How does a small protein grip a surface that mixes negative charge with greasy patches? This site on an HTH hxlR-type domain-containing protein sets acidic side chains among nonpolar ones, along helices and loops. A binder has to cover the nonpolar parts without leaving charged groups stripped of water and short of partners.

The target sequence: MSVNCKSSYNCPVEATIDLIGGKYKSVILWHLMGKTLRYSELHKLVPKATDKMLAQQLRELENDGLINRKVYPVVPPKTEYSLTDFGNTLAPILDAMCDWGTVYLDEVNILPTCCKSQK

The starting design, a 92-residue minibinder: SPSSPALMSRMLSLSREVSEGPPDGDYGALEREFAALVRQARDRQLELLRWRVQHRIERLERRGLAESEAARTLRRLKAHVEERQRERARAQ

Computed backbone of the complex, before any changes:
């Protein structure tokens, strides 16, 4: 685990945002809960991210100790991602974010794509 | 409606309590409260709620808890939502 040398925080929420507050970091972590996913599978679940942006977010999450990255020595190469034990401790936060977002989307009359055509 | 955020928030909280609670917990009172609240929900709320409850069911299944009382309770919560959706469709 690398040590982040930030010198101060005004509020503990700042530390959380530093770790999961990027454009897609929380969404990536959400999709990895209970799963091991390949890069291509993650990209399909976050289709608005460019490859450059998704790769950058994944590197940061790995460097911060929240996800594992495993490269399989096959042709073509496969890279898989999963939550670390530390990353899994975020599950209650991610669940709360989803629930709050659900209430908000109802308030603004939006049905997100994930809810359409639900089995 | 002026009560919409509180209604959704409570129903989501009840389903979360089941999914995060003991696998063999007693959720009968919770299920009754949820069922009563579902009677007040609008179509969009029912669609969002069904999705979220189904997601919680799938999460428990991935943890090997498909046969737990928590998972059975979540399936009954989903059934209450789906029954209400059918009732509203017939009334239209």
């Amino acid at each position: 685990m690398s040590v982040n040398c930030k010198s101060s925080y005004n509020c503990p929420v700042e530390a959380t945002i530093d770790l999961i507050g990027g454009k897609y970091k929380s969404v990536i972590l959400w999709h990895l809960m209970g799963k091991t996913l390949r890069y291509s599978e993650l990209h399909k679940l976050v289709p608005k991210a460019t490859d450059k942006m998704l790769a950058q977010q994944l590197r940061e999450l790995e460097n911060d100790g929240l996800i594992n990255r495993k490269v399989y020595p096959v042709v073509p190469p496969k890279t898989e991602y999963s939550l670390t034990d530390f990353g899994n401790t975020l599950a209650p936060i991610l669940d709360a974010m989803c629930d709050w977002g659900t209430v908000y989307l109802d308030e603004v009359n939006i049905l997100p794509t994930c809810c359409k055509s639900q089995k | 409606s002026p009560s919409s955020p509180a209604l959704m928030s409570r129903m989501l909280s009840l389903s979360r309590e089941v999914s995060e609670g003991p696998p063999d917990g007693d959720y009968g009172a919770l299920e009754r409260e949820f069922a009563a609240l579902v009677r007040q929900a609008r179509d969009r709320q029912l669609e969002l709620l069904r999705w979220r409850v189904q997601h919680r069911i799938e999460r428990l299944e991935r943890r090997g808890l498909a046969e737990s009382e928590a998972a059975r309770t979540l399936r009954r919560l989903k059934a209450h939502v789906e029954e209400r959706q059918r009732e509203r469709a017939r009334a239209q």

The binder meets the target mainly through its first and third helices. Each new design mutates the best design so far and is compared with it. All structures and rankings here come from computer prediction, with nothing measured at the bench.

Problem: What does p.Gln45Tyr do in the binder's third helix?

Solution: The design ranks far worse. Gln45 lies against the target's Asp106 and hydrogen-bonds to it. With tyrosine, the binder cannot be placed reliably, so the new contacts are unknown. The ring may be too bulky here.

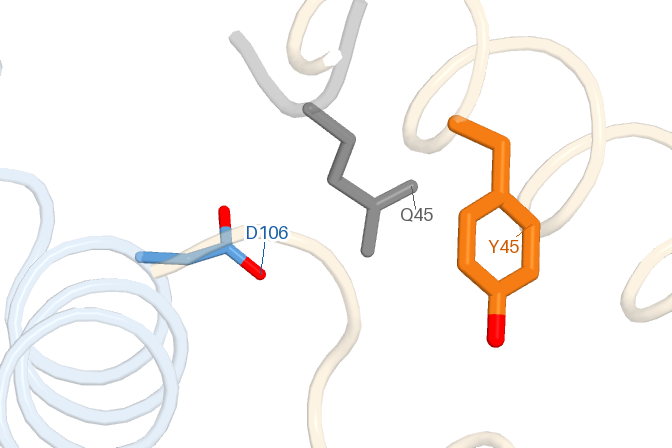
The p.Gln45Tyr variant is overlaid on the earlier design's pose near Asp106, with the old side chain gray, the new one orange and target residues blue. Only one of the repeated predictions is pictured each time, with dashes for its possible hydrogen bonds; only those that persist from model to model count as bonds in the text.

Problem: How does p.Leu12Phe fare in the first helix?

Solution: It ranks far worse. Leu12 rests on the target's Asp99 and Thr102, while the phenylalanine version has no trustworthy docked arrangement. Both side chains are nonpolar, which suggests a problem of size or shape.

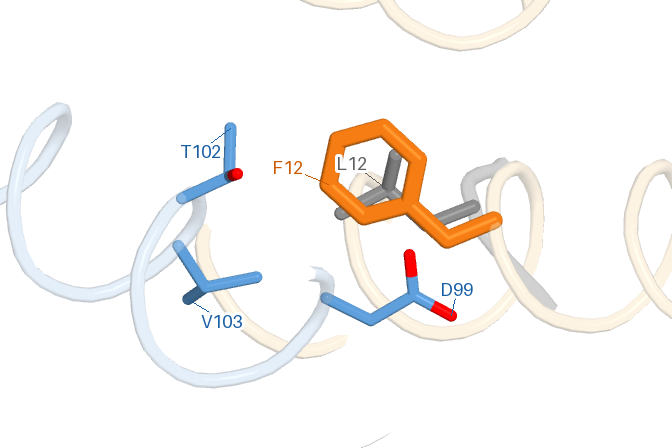
The p.Leu12Phe mutation beside target residues Asp99, Thr102 and Val103.

Problem: What happens one turn away, with p.Met8Phe?

Solution: The ranking is about the same. Met8 only grazes the target's Thr102, Val103 and Asp106, whereas phenylalanine settles against them. Binder Arg56 gains a salt bridge to Asp95, but Ser4 loses its hydrogen bond to Asp106 and Leu12 leaves Asp99. These shifts may cancel, and the mutation is set aside.

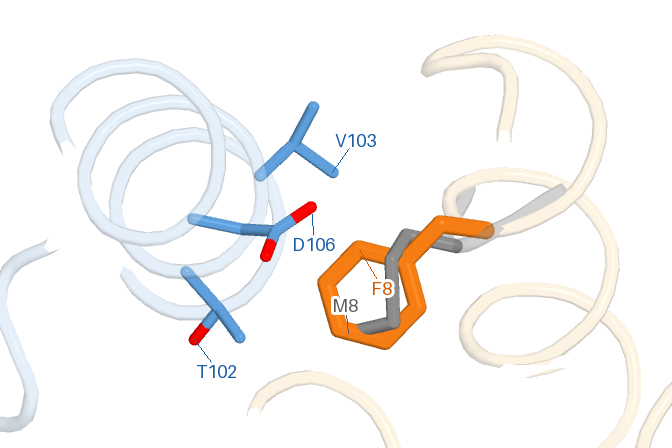
The p.Met8Phe mutation beside target residues Thr102, Val103 and Asp106.

Problem: What comes of p.Leu12Gly/p.Gln45Asn?

Solution: This pair ranks far worse. Gly12 makes no lasting contact, and Asn45 keeps the hydrogen bond to the target's Asp106 without packing against it. Binder Leu48 also loses touch with Thr102. Lost packing or glycine's tendency to loosen helices could be responsible, but neither mutation can be blamed alone.

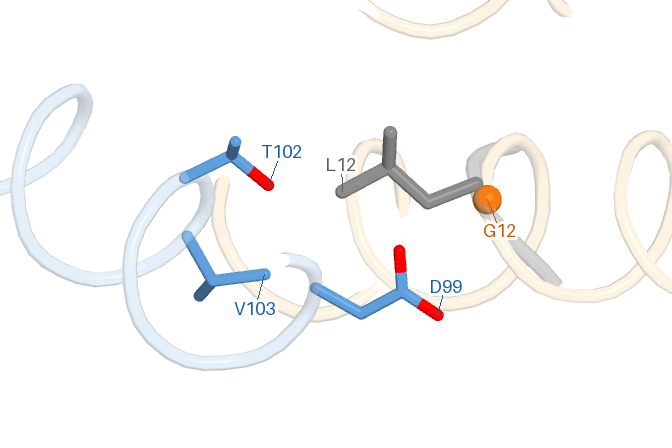
The p.Leu12Gly mutation beside target residues Asp99, Thr102 and Val103.

Problem: What is the effect of p.Arg56Ser?

Solution: The design ranks about level, and Arg56 stays. Serine gives up the salt bridge to the target's Asp99, and binder Arg52 stops packing against Cys98. Arg52 still pairs with Asp99, which may make the bridge from Arg56 dispensable.

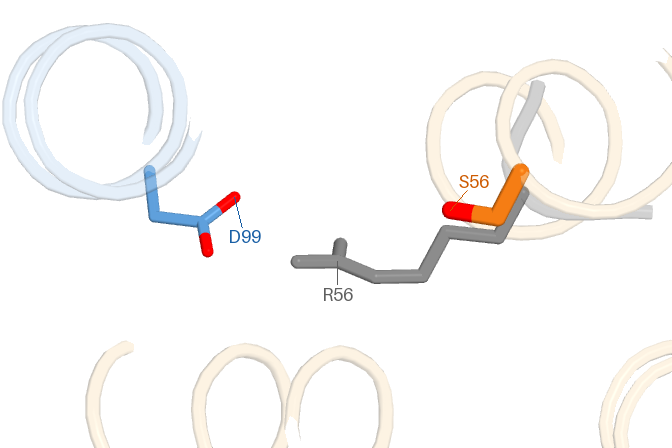
The p.Arg56Ser mutation beside the target's Asp99.

Problem: Where does p.Leu48Asn leave the design?

Solution: It ranks worse. Leu48 nestles among the target's Thr102, Asp106, Leu111, Pro112 and Cys115, and asparagine retains only Thr102. A polar amide is probably a poor substitute in this largely nonpolar hollow. The hydrogen bond from binder Ser4 to Asp106 also disappears.

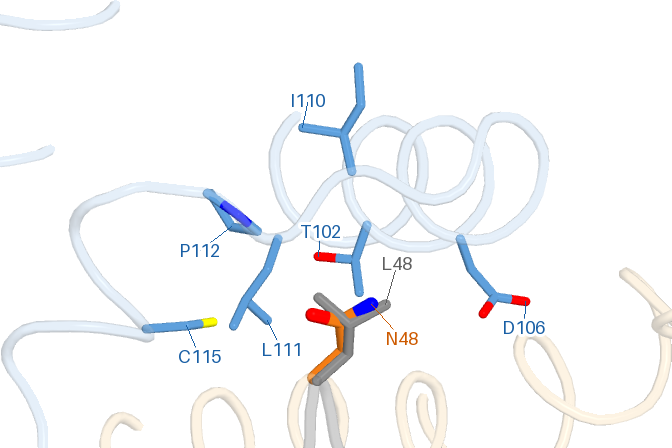
The p.Leu48Asn mutation among target residues Thr102, Asp106, Ile110, Leu111, Pro112 and Cys115.

Problem: How does p.Leu12Ile compare?

Solution: It ranks better and becomes the best design so far. Leucine touches the target's Asp99 and Thr102, while isoleucine here touches just Asp99, so the contacts do not explain the gain. Taken with the phenylalanine and glycine designs, this suggests that a medium-sized aliphatic side chain suits the position.

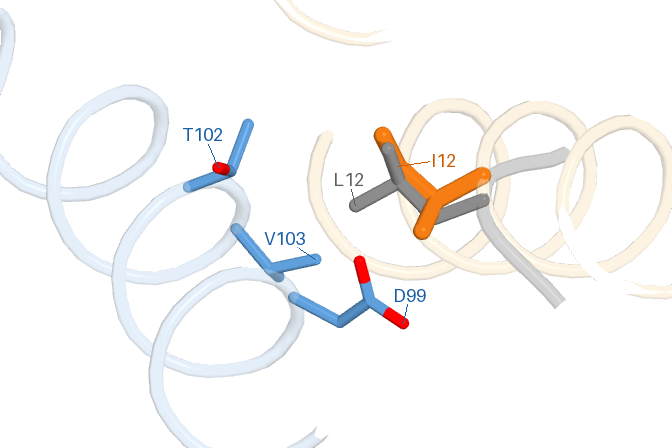
The p.Leu12Ile mutation beside target residues Asp99, Thr102 and Val103.

Problem: With Ile12 in place, what does p.Gln45Gly/p.His55Gln do?

Solution: The ranking hardly moves, and the pair is dropped. Gly45 hydrogen-bonds to the target's Asp106 through its backbone, replacing glutamine's bond and packing. Gln55 merely brushes Trp30, on which histidine rested. Binder Leu48 picks up Leu105, while Arg44 loses part of its hold on Asp106. The level result could hide opposing effects.

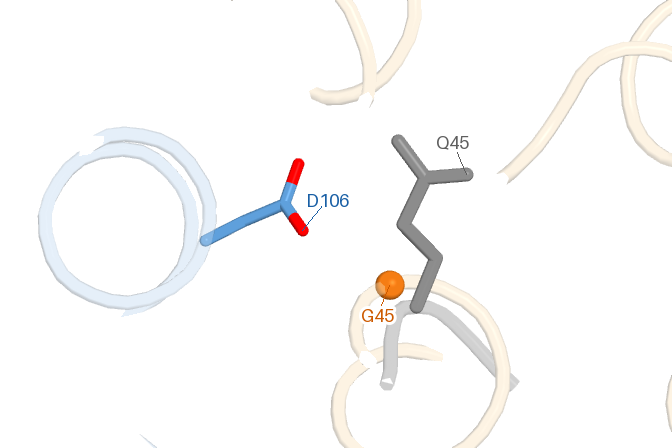
The p.Gln45Gly mutation beside the target's Asp106.

Problem: What follows from p.Arg44Tyr?

Solution: The design ranks worse. Arg44 forms a salt bridge with the target's Asp106, hydrogen-bonds to its backbone and to Asn109, and lies against both residues. Tyrosine keeps only the packing on Asn109. A new bond from binder Arg50 to the backbone of Gln118 apparently cannot make up for that polar network.

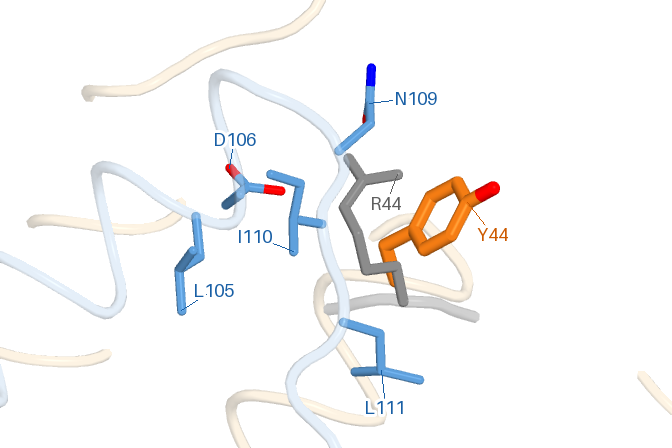
The p.Arg44Tyr mutation near target residues Leu105, Asp106, Asn109, Ile110 and Leu111.

Problem: How does the interface respond to p.Arg52Glu?

Solution: This design ranks far worse. Arg52 bridges the target's Asp95 and Asp99 and leans on Cys98. Glutamate loses these interactions and puts a negative charge near Asp99, probably turning attraction into repulsion.

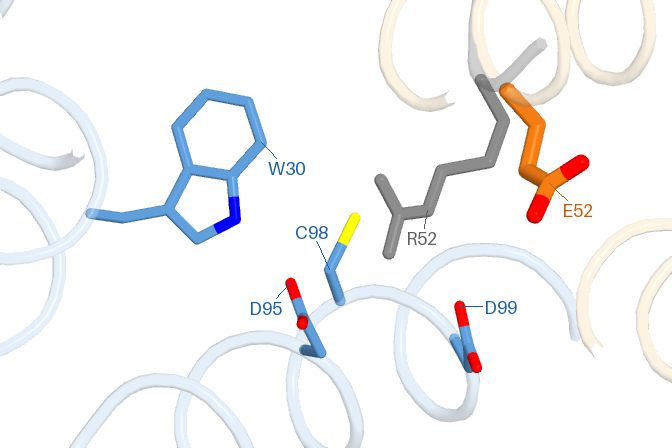
The p.Arg52Glu mutation near target residues Trp30, Asp95, Cys98 and Asp99.

Problem: What does p.His55Gln do on its own?

Solution: It ranks better, and Gln55 joins Ile12 in the best design so far. Packing against the target's Trp30 fades to a light touch, and binder Arg44 no longer lies against Asp106, so the contacts offer no clear reason. The result does suggest that Gly45 offset a benefit in the earlier pair.

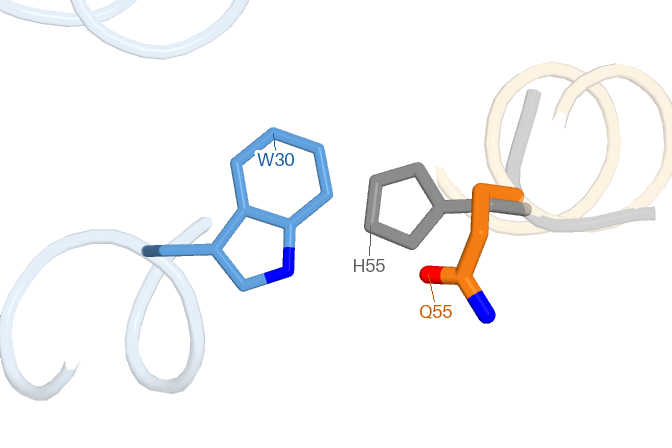
The p.His55Gln mutation beside the target's Trp30.

Problem: How does p.Arg52Tyr fare?

Solution: It ranks worse. Tyrosine lies against the target's Cys98 and Asp99 and hydrogen-bonds to Asp99, but arginine's salt bridges are gone. Binder Arg56 now reaches Asp95 and Arg44 touches Leu111, while Leu48 loses Thr102. A neutral residue seems less costly than an acid here, though still no match for arginine.

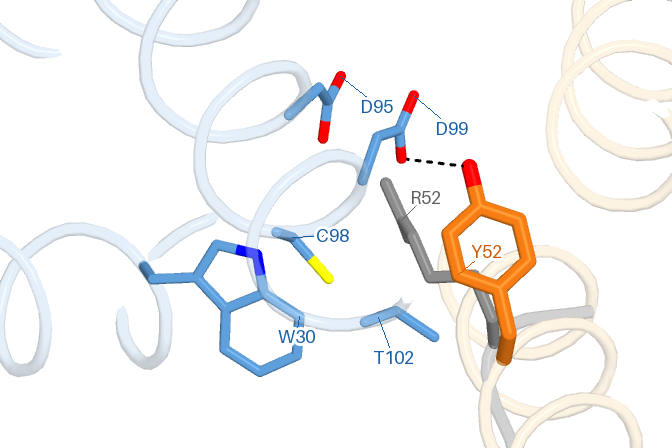
The p.Arg52Tyr mutation near target residues Trp30, Asp95, Cys98, Asp99 and Thr102.

Problem: What difference does p.Ser9Ala make in the first helix?

Solution: The design ranks about the same, so Ser9 remains. Serine skims the target's Val103, whereas alanine sits against it. Binder Met8 also reaches Val103, and Arg44 settles back on Asp106. A methyl group suits a valine neighbor, but the added packing seems to count for little.

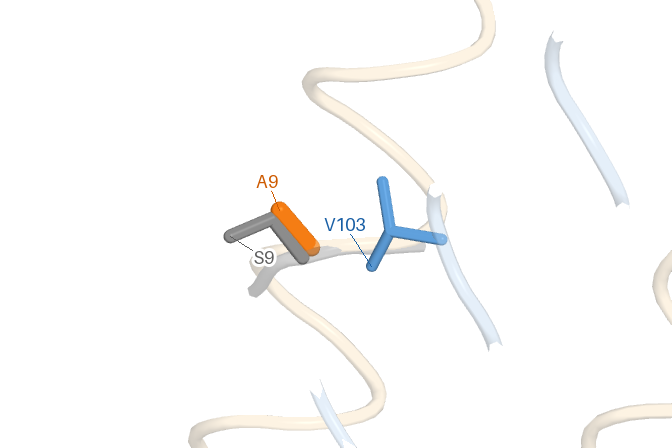
The p.Ser9Ala mutation beside the target's Val103.

Problem: What is the result of p.Met8Phe/p.Glu47Lys?

Solution: The pair ranks better, and both mutations enter the best design so far. Met8 touches the target's Asp106, while Phe8 also covers Thr102 and Val103. Lys47 keeps glutamate's contact with Leu111 and adds a backbone hydrogen bond to Gln118. Binder Ser4 loses its bond to Asp106, and Arg16 its salt bridge to Asp99.

Broader packing and a more positive charge facing an acidic site could both help. Phe8 alone changed little, but that was in the starting design, and Lys47 is never tested alone, so the credit belongs to the pair.

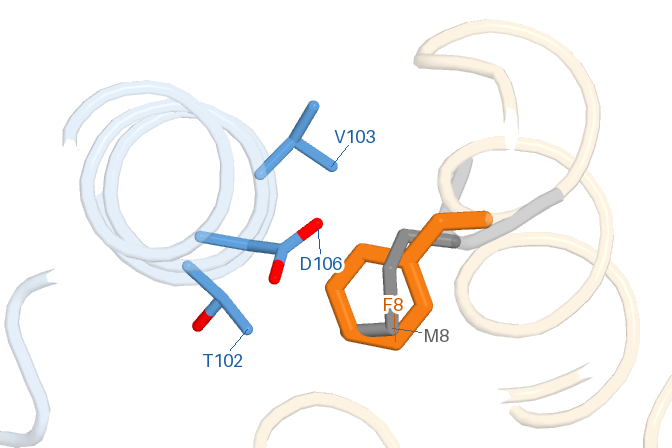
The p.Met8Phe mutation beside target residues Thr102, Val103 and Asp106.

Problem: What happens with p.Arg44Thr?

Solution: It ranks worse. Threonine only skirts the target's Asp106, Asn109 and Leu111, giving up arginine's salt bridge and hydrogen bonds, although binder Arg42 now pairs with Asp106. Like tyrosine, threonine lacks the long, charged side chain this position appears to prefer.

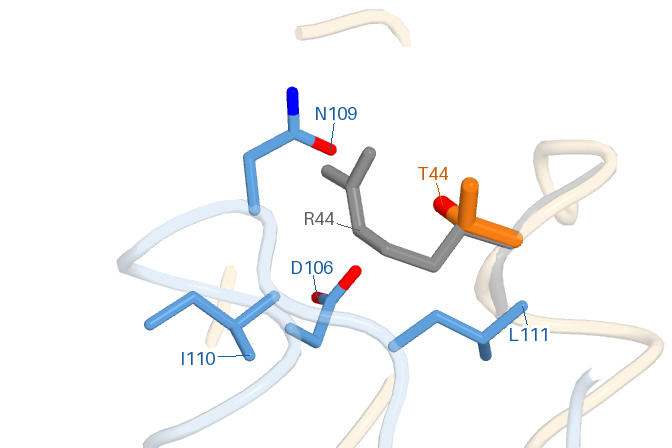
The p.Arg44Thr mutation near target residues Asp106, Asn109, Ile110 and Leu111.

Problem: With Phe8 and Lys47 present, how does p.Arg52Tyr compare?

Solution: Again it ranks worse. Tyrosine trades the salt bridges to the target's Asp95 and Asp99 for packing and a hydrogen bond at Asp99, keeping contact with Cys98. Binder Arg16 and Arg56 form new bridges to Asp99 and Asp95, respectively, while Arg50 stops packing on Gln118. Charge supplied from elsewhere does not seem to replace charge at position 52.

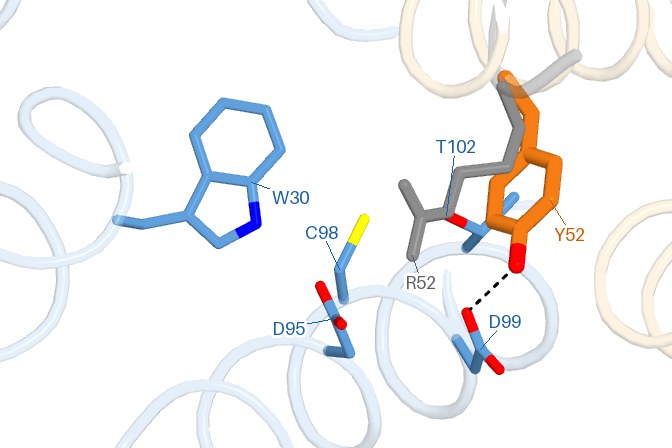
The p.Arg52Tyr mutation near target residues Trp30, Asp95, Cys98, Asp99 and Thr102.

The best design overall carries p.Met8Phe/p.Leu12Ile/p.Glu47Lys/p.His55Gln. It ranks far better than the start, and its interface is predicted with confidence.

Its sequence: SPSSPALFSRMISLSREVSEGPPDGDYGALEREFAALVRQARDRQLKLLRWRVQQRIERLERRGLAESEAARTLRRLKAHVEERQRERARAQ

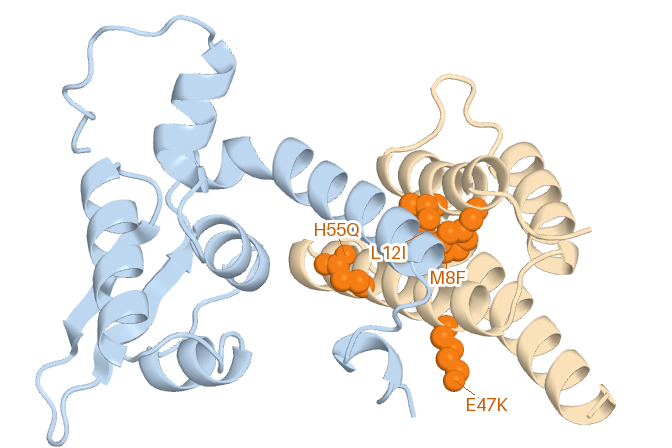
The final complex, with the target pale blue, the binder pale orange and side chains that differ from the start as orange spheres.

So what does this target want? The predictions favor well-placed positive charge around a nonpolar center. On the binder's third helix, that means Arg52 against the target's Asp95 and Asp99, Arg44 against Asp106 and Asn109, and Leu48 against Thr102, Leu111 and Pro112. Gln45 adds a hydrogen bond to Asp106. Binder Trp51, covering Cys98, Cys114 and Cys115, and Arg59, pairing with Asp95, also belong to the modelled interface, though neither is varied.

The predictions also favor isoleucine at binder position 12, glutamine at 55, and Phe8 together with Lys47, while positions 9 and 56 tolerate the small residues tried. They argue against aromatic rings at 12 and 45, a polar amide at 48, neutral replacements for Arg44 or Arg52, and especially an acid at 52.